# Side-chain recognition between a minibinder and a DUF3168 protein

The starting design was a 72-residue minibinder set against a DUF3168 domain-containing protein from Sphingomonadales. Its third strand paired with a target strand, its first two helices lay against the target's sheet and N-terminal region, and its tail rested on a target helix. All structures were predicted by computation, and all outcomes came from scoring their interfaces rather than from measurement.

Target sequence: MIERFLQGLRGKMEDPDDYACVLVVLPEDLDPSERHYRFSIHIDAELRLAGAGYSVGGGTLYRNVDFESDGEGEDEIVSTILDLGATDIDAARAVLRLHLPELGAPVGTLVQYDDHEDRFDGEQWHLGEPRSIEEI

Starting binder: MSKLLWELIKMFRQAKTDKRREILGKEIEKVGKEDGFDVEVKRDKEKDEWVIIISRDGKTLLFFVDDGFRIR

In silico complex, binder last:
């Protein structure tokens, strides 16, 4: 049902998707320039070299936001997002597992695809877990 | 948050043009409201940013800023 609705919506748009969505969630607060120069340009290059995809953009995700905070310590969770287009999801995942740690991706970095994710624990990757952030 | 809303937000992030993002943003606002959320999708032309804000019962649950730093 959801897939049929989405297919109909795509048919109404003039610019259809031609790649699979892969999302990198960095548990750190990088400004857009730092994200771009530390991660995006390098990841884009490696994905293209492998024929696996490319970078399409990025942004900043805020969760547990409390605009009425009085300093009681409500914890805002900030993540830096790399938006990637994958022409081959398995190849893109392999590229990301190899290069994200080399580029300094912190413990807890997620690579999300479909309903699953790969998670970096600081030493190794845990593959194919259920998505832990469904709001993005 | 429903599976449909999540899929629309994913499509929004991958959209290549402002036109497509406008269409998706309106659908996100509509579906989010049907799901019981207050949803606002805004374009900040000065910063070349899109912002998605999802709230419920006056409490902001998610605030996403899609900036204009792109390769290409």
């Amino acid at each position: 049902m959801i897939e049929r609705f989405l297919q109909g919506l795509r048919g109404k748009m003039e610019d259809p998707d031609d790649y699979a969505c892969v999302l990198v969630v960095l548990p750190e607060d990088l400004d857009p320039s730092e994200r771009h120069y530390r991660f995006s340009i390098h990841i884009d290059a490696e994905l293209r070299l492998a024929g696996a995809g490319y970078s399409v953009g990025g942004g900043t995700l805020y969760r547990n936001v409390d605009f009425e905070s009085d300093g009681e310590g409500e914890d805002e969770i900030v993540s830096t997002i790399l938006d990637l287009g994958a022409t081959d999801i398995d190849a893109a995942r392999a590229v990301l597992r190899l290069h994200l740690p080399e580029l300094g991706a912190p413990v807890g970095t997620l690579v999300q695809y479909d309903d699953h994710e790969d998670r970096f624990d600081g030493e190794q990757w845990h593959l194919g877990e259920p998505r832990s952030i469904e709001e993005i | 948050m429903s599976k449909l809303l999540w899929e629309l937000i994913k499509m929004f992030r991958q959209a290549k043009t402002d036109k497509r993002r406008e269409i998706l943003g309106k659908e996100i606002e509509k579906v989010g409201k049907e799901d019981g959320f207050d949803v606002e999708v805004k374009r900040d032309k000065e910063k070349d940013e899109w912002v998605i804000i999802i709230s419920r019962d006056g409490k902001t649950l998610l605030f996403f800023v899609d900036d204009g730093f792109r390769i290409r």

The strand pairing joined binder Phe63, Val65 and Asp67 to target Tyr62, Thr60 and Gly58. Each binder mutant was made from, and compared with, the best design so far, called the reference.

## Mutant 1

Under Thr60 to Leu, Phe63 to Leu and Ile71 to His, predicted affinity hardly moved. Leu60 only grazed the target, and Leu63 kept the backbone pairing and packing with target Tyr62. His71 gave up target Ser40 and Ile41 but hydrogen-bonded to target Asp44, possibly an even trade.

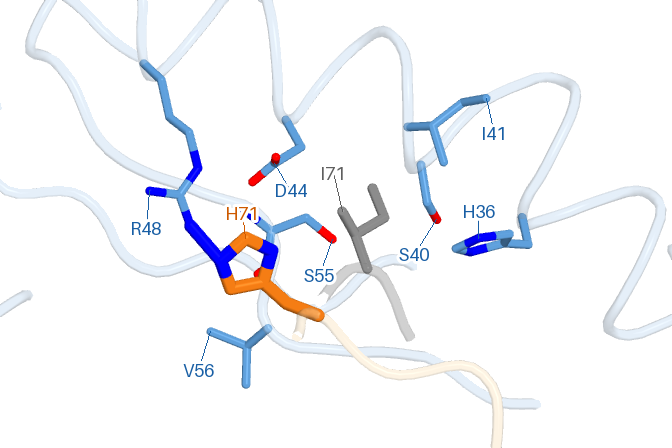
Ile71 to His near target Ser40, Ile41 and Asp44, with the old side chain gray, the new one orange and target residues blue. These views use one predicted model apiece and draw its polar contacts as dashes; the text counts only contacts that most of the models share.

## Mutant 2

In the variant carrying Leu24 to Met and Ile71 to Ser, modelled binding was about as strong as in the reference. Met24 still covered target Leu9 and Met13. The small Ser71 lost its hold on the target helix, and the contacts did not explain why this was tolerated.

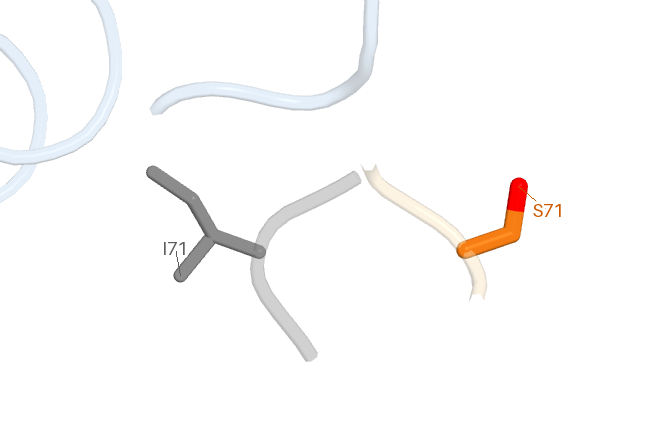
Ile71 to Ser, with the old binder superimposed on the new pose.

## Mutant 3

In the presence of Phe64 to Ile, predicted binding appeared enhanced, and this mutant became the reference. The phenylalanine, in the third strand, had lain against target Gly59, Thr60, Leu61 and Ile81. Isoleucine instead paired its backbone with target Thr60 and touched target Tyr62, which binder Phe63 released in this model. Beta-branched residues favor strands, which may have helped the pairing readjust.

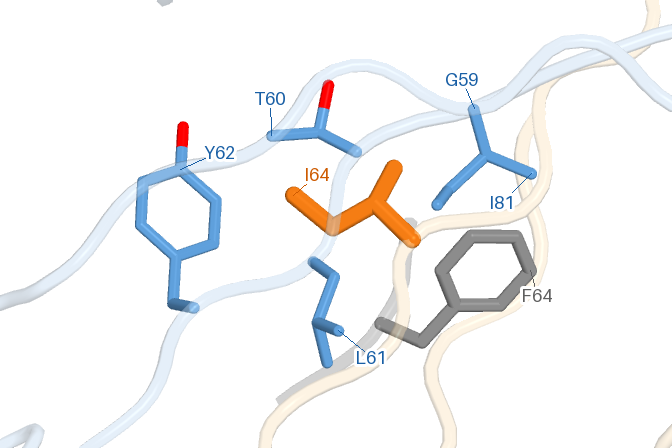
Phe64 to Ile beside target Thr60, Leu61, Tyr62 and Ile81.

## Mutant 4

For Lys10 to Glu, the computed verdict was worse binding. This first-helix lysine had rested on target Cys21 and Leu23, near the like charge of target Arg131. Glutamate formed a salt bridge with that arginine but lost both packing contacts, and the strand's hydrogen bonds rearranged. Complementary charge alone was apparently insufficient.

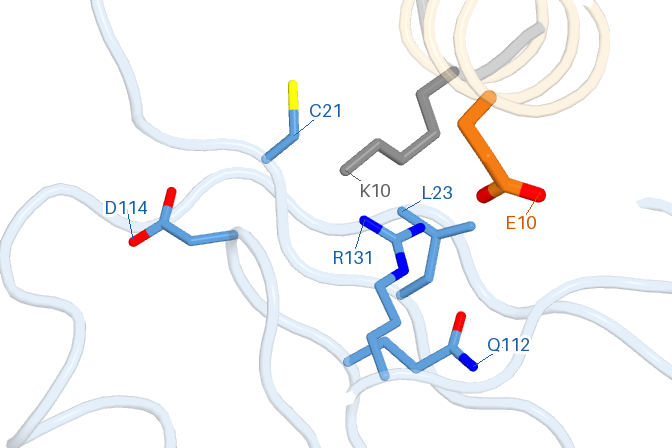
Lys10 to Glu near target Cys21, Leu23 and Arg131.

## Mutant 5

With Arg13 to Trp in place, predicted binding fell. From the first helix, the indole reached target Leu23, Gly59 and Ile81, but this packing probably could not repay the loss of arginine's salt bridge to target Asp83.

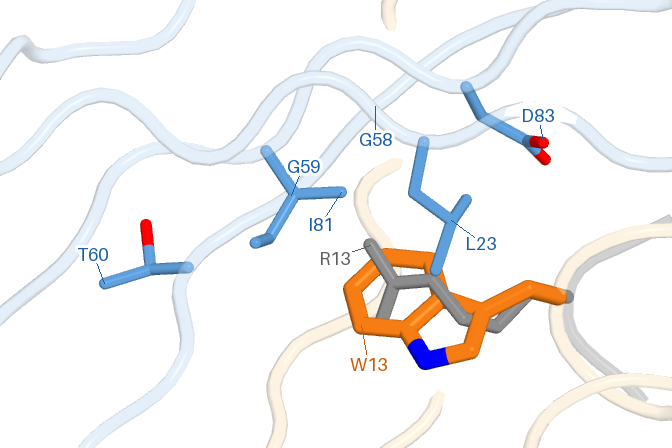
Arg13 to Trp among target Leu23, Gly59, Ile81 and Asp83.

## Mutant 6

Under Lys10 to Asp, predicted affinity moved upward, and the mutation was carried forward. Like glutamate, aspartate replaced the repulsion from target Arg131 with a salt bridge, but here contact with target Cys21 survived. The shorter acid seemed to fit the site better.

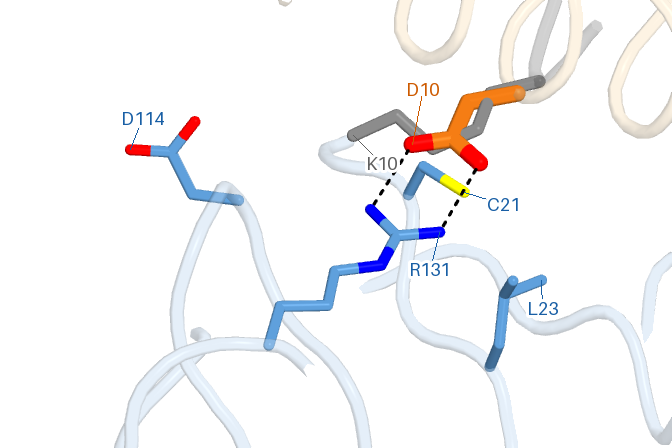
Lys10 to Asp near target Cys21 and Arg131.

## Mutant 7

In the variant combining Asp10 to Glu, Arg20 to Gln and Ile71 to Leu, modelled binding was far weaker. Glu10 kept aspartate's partners, but Gln20 lost a hydrogen bond to the backbone of target Glu14, and Leu71 left target Ser40. Binder Arg13 also lost its bridge to target Asp83. No single mutation could be blamed.

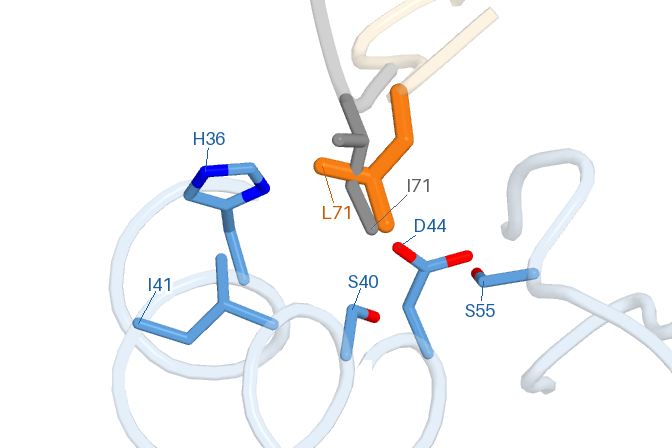
Ile71 to Leu beside target His36, Ser40, Ile41 and Asp44.

## Mutant 8

In the presence of Arg20 to Glu and Phe63 to Val, predicted binding appeared greatly diminished. Arg20, in the second helix, had donated hydrogen bonds to the backbone of target Met13 and Glu14. Glutamate, unable to do so, paired with target Lys12. Val63 bonded to target Thr60 in place of Tyr62, and the whole binder shifted.

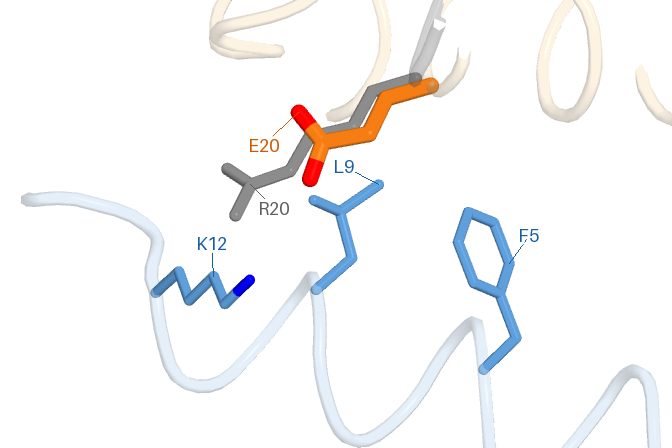
Arg20 to Glu near target Phe5, Leu9 and Lys12, with the old binder superimposed on the new pose.

## Mutant 9

For Leu62 to Trp, the computed verdict was weaker binding. The larger strand residue kept target Arg63 and Ile136 and added target Leu61 and Glu134. These extra contacts left the decline unexplained.

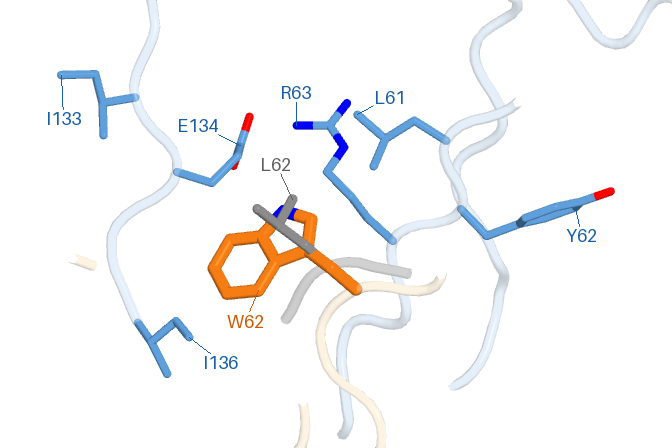
Leu62 to Trp among target Leu61, Arg63, Glu134 and Ile136.

## Mutant 10

With Glu27 to Asp in place, predicted binding fell sharply. This second-helix glutamate had leaned on target Phe5 and Leu9, whereas aspartate made no lasting contact. The pose moved, and binder Leu4 left target Ile2 and Leu6. Since the charge was unchanged, side-chain reach probably mattered.

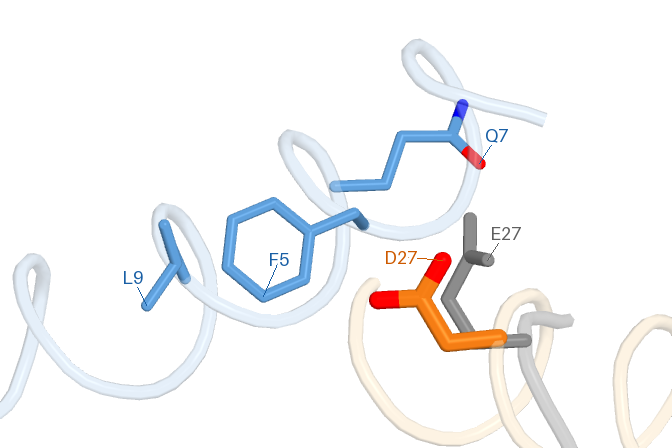
Glu27 to Asp near target Phe5 and Leu9.

## Mutant 11

Under Phe69 to Asn, predicted affinity moved downward. In the binder's tail, phenylalanine had covered target Pro32, Ser33 and His36 while its backbone bonded to target Arg35. The small, polar asparagine merely brushed the target sheet, suggesting that the ring had anchored the tail.

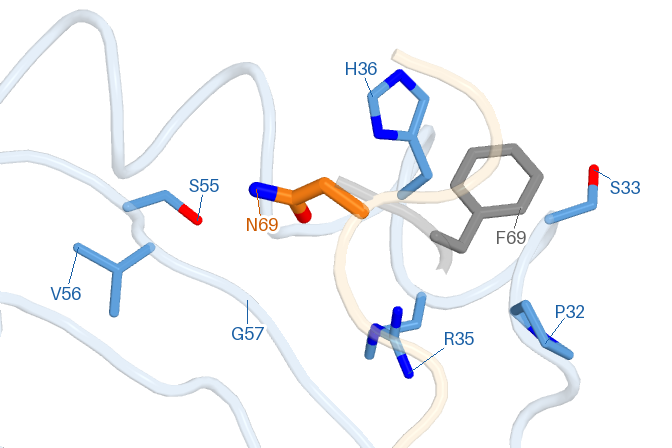
Phe69 to Asn with target Pro32, Ser33, Arg35 and His36.

## Mutant 12

In the variant with Gln14 to Leu, Phe63 to Leu and Phe69 to Tyr, modelled binding was far weaker. The binder could not be placed reliably on the target, so no new contacts could be read and the cause remained unassigned.

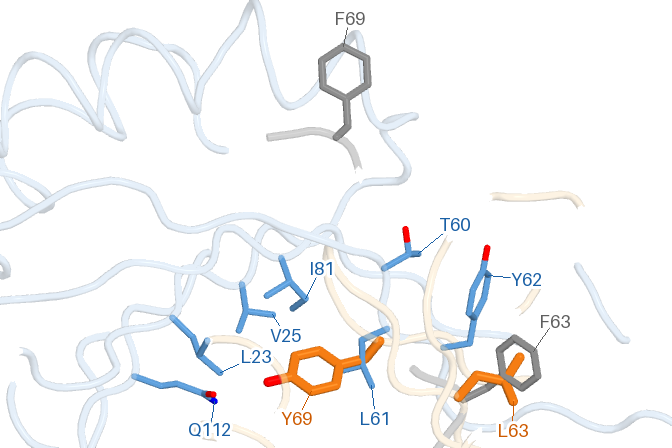
Phe69 to Tyr and Phe63 to Leu, overlaid on the reference pose, with target Leu23, Thr60, Tyr62 and Ile81.

## Mutant 13

In the presence of Asp10 to Trp, predicted binding appeared diminished. The indole spread over target Leu23, Gln112, Asp114 and Arg131 but could form no salt bridge. Although binder Glu7 took over the pairing with that arginine, binder Arg13 lost target Asp83, perhaps because the added bulk disturbed the helix's seating.

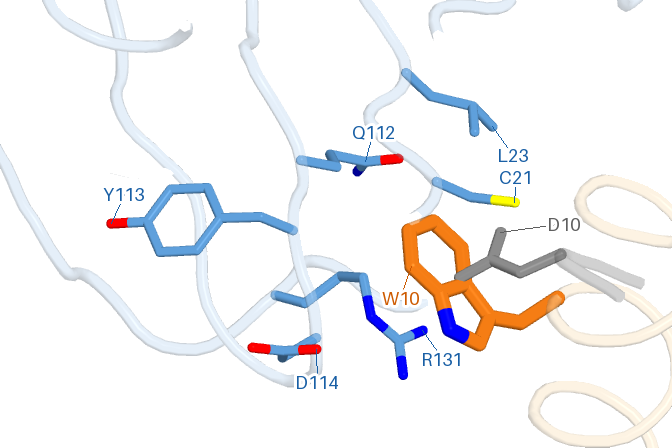
Asp10 to Trp among target Leu23, Gln112, Asp114 and Arg131.

## Mutant 14

For Arg13 to His, the computed verdict was much worse binding. Histidine still touched target Leu23 and Asp83, but, being short and mostly neutral, made no salt bridge. As with tryptophan at this position, the missing ion pair was the likely cause.

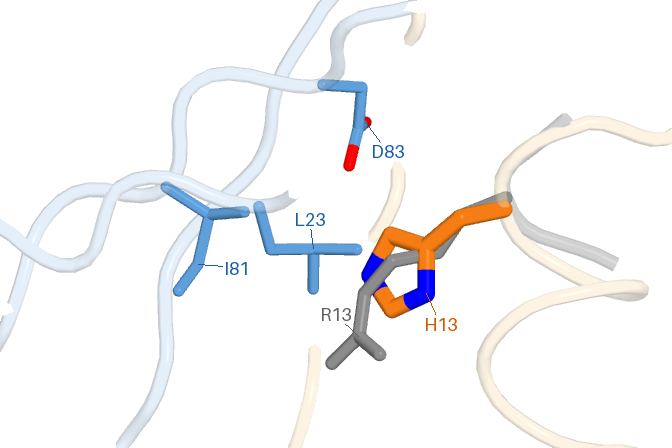
Arg13 to His beside target Leu23, Ile81 and Asp83.

## Mutant 15

With Glu7 to Asp, Arg20 to Lys and Arg70 to Leu in place, predicted binding fell steeply. Asp7 escaped the like charge of target Asp114, Lys20 bridged to target Asp15, and Leu70 touched target Gly57. However, the two arginines' hydrogen bonds to the target backbone at Met13, Glu14 and Val56 vanished, which may have outweighed those gains.

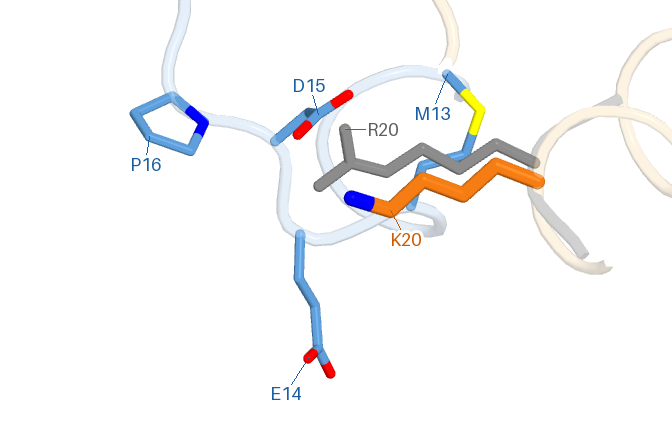
Arg20 to Lys near target Met13, Glu14 and Asp15.

## Mutant 16

Under Leu61 to Ile and Leu62 to Ala, predicted affinity declined. Ile61 gained backbone pairing with target Asn64, and Ala62 still met target Arg63 and Ile136. Alanine's smaller nonpolar surface may have contributed, as may the loss of binder Arg13's salt bridge.

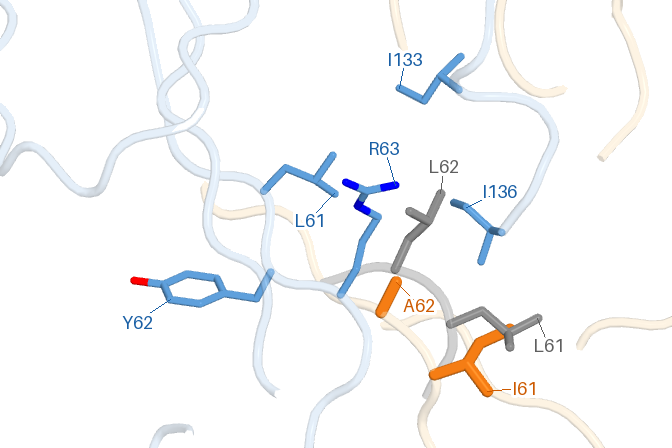
Leu61 to Ile and Leu62 to Ala beside target Tyr62, Arg63 and Ile136.

## Mutant 17

In the variant with Gln14 to Leu and Asp66 to Ile, modelled binding was far stronger, and both mutations entered the reference. Leu14, in the first helix, kept target Cys21 and exchanged a hydrogen bond to the backbone of target Leu84 for packing against target Val56. Ile66 made little contact, but removed a negative charge from beside target Asp83.

Relief of that repulsion was a plausible cause, particularly as Leu14 had also been present in the poorly ranked mutant 12. Neither mutation was tested alone.

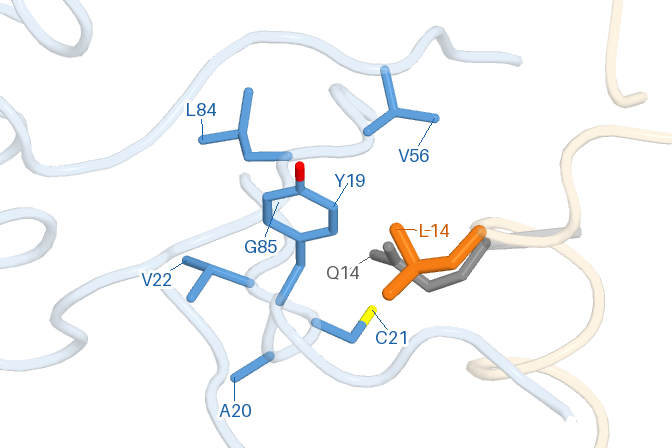
Gln14 to Leu among target Cys21, Val56 and Leu84.

## Mutant 18

In the presence of Trp6 to Tyr, Lys30 to Asp and Val65 to His, predicted binding appeared essentially unaffected, and the reference stood. Tyr6 retained target Arg131 and Ile133 while releasing target Asp114 and Asp115. Position 30 stayed off the interface, and His65 preserved the backbone bond to target Thr60.

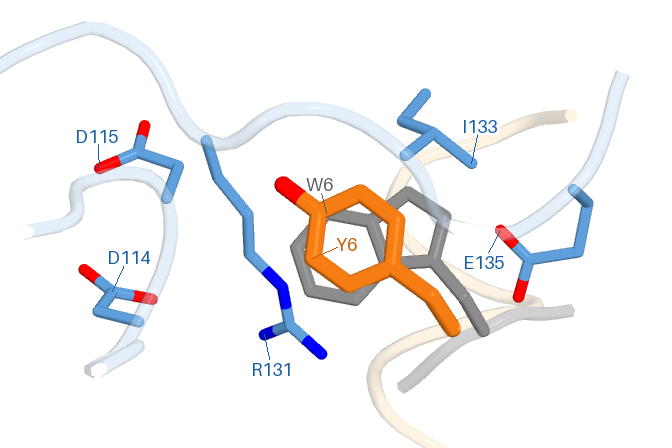
Trp6 to Tyr near target Asp114, Asp115, Arg131 and Ile133.

## Mutant 19

For Met11 to Arg, Glu34 to Gln and Phe63 to Arg, the computed verdict was improved binding, and all three were kept. Where methionine had lacked a stable partner, Arg11 formed a salt bridge with target Asp17. Gln34 made no lasting contact, and Arg63 held target Tyr62 as phenylalanine had. The new bridge may have helped, but it was not isolated, and binder Arg20 meanwhile lost one to target Asp15.

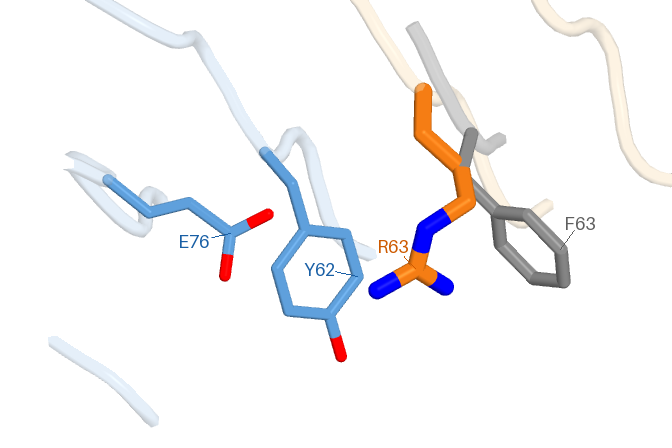
Phe63 to Arg beside target Tyr62 and Glu76.

## The final design and the target's preferences

Mutant 19 was the best design overall, with predicted binding far better than at the start. It carried Asp10, Arg11, Leu14, Gln34, Arg63, Ile64 and Ile66.

Final binder: MSKLLWELIDRFRLAKTDKRREILGKEIEKVGKQDGFDVEVKRDKEKDEWVIIISRDGKTLLRIVIDGFRIR

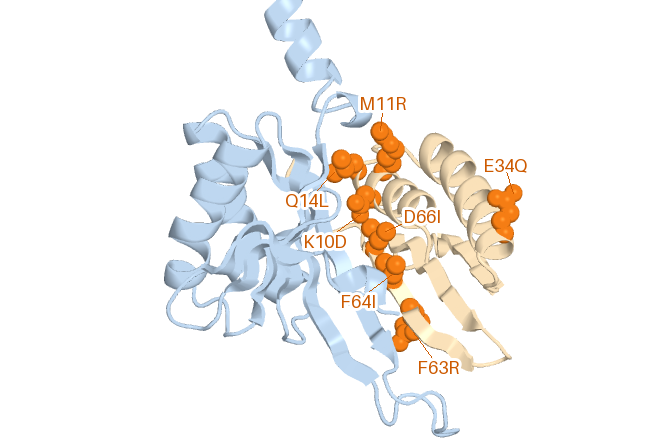
The final complex, with the target pale blue, the binder pale orange and side chains that differ from the start as orange spheres.

The predictions favored a first helix matched to the target's charges: a short acid at binder position 10 for target Arg131, arginine at 13 for target Asp83 and, less certainly, arginine at 11 for target Asp17. Nonpolar residues at binder positions 14 and 66 were favored as a pair. The third strand relied on backbone pairing, preferring leucine at 62 and isoleucine at 64 while accepting several side chains at 63. In the tail, Phe69 suited the patch around target Pro32 and His36, whereas position 71 seemed more tolerant.

The predictions disfavored tryptophan at binder positions 10, 13 and 62, a shortened side chain at 27, and every combination that replaced Arg20. Added contact and conserved charge were both unreliable guides, since side-chain length and fit appeared to matter as well.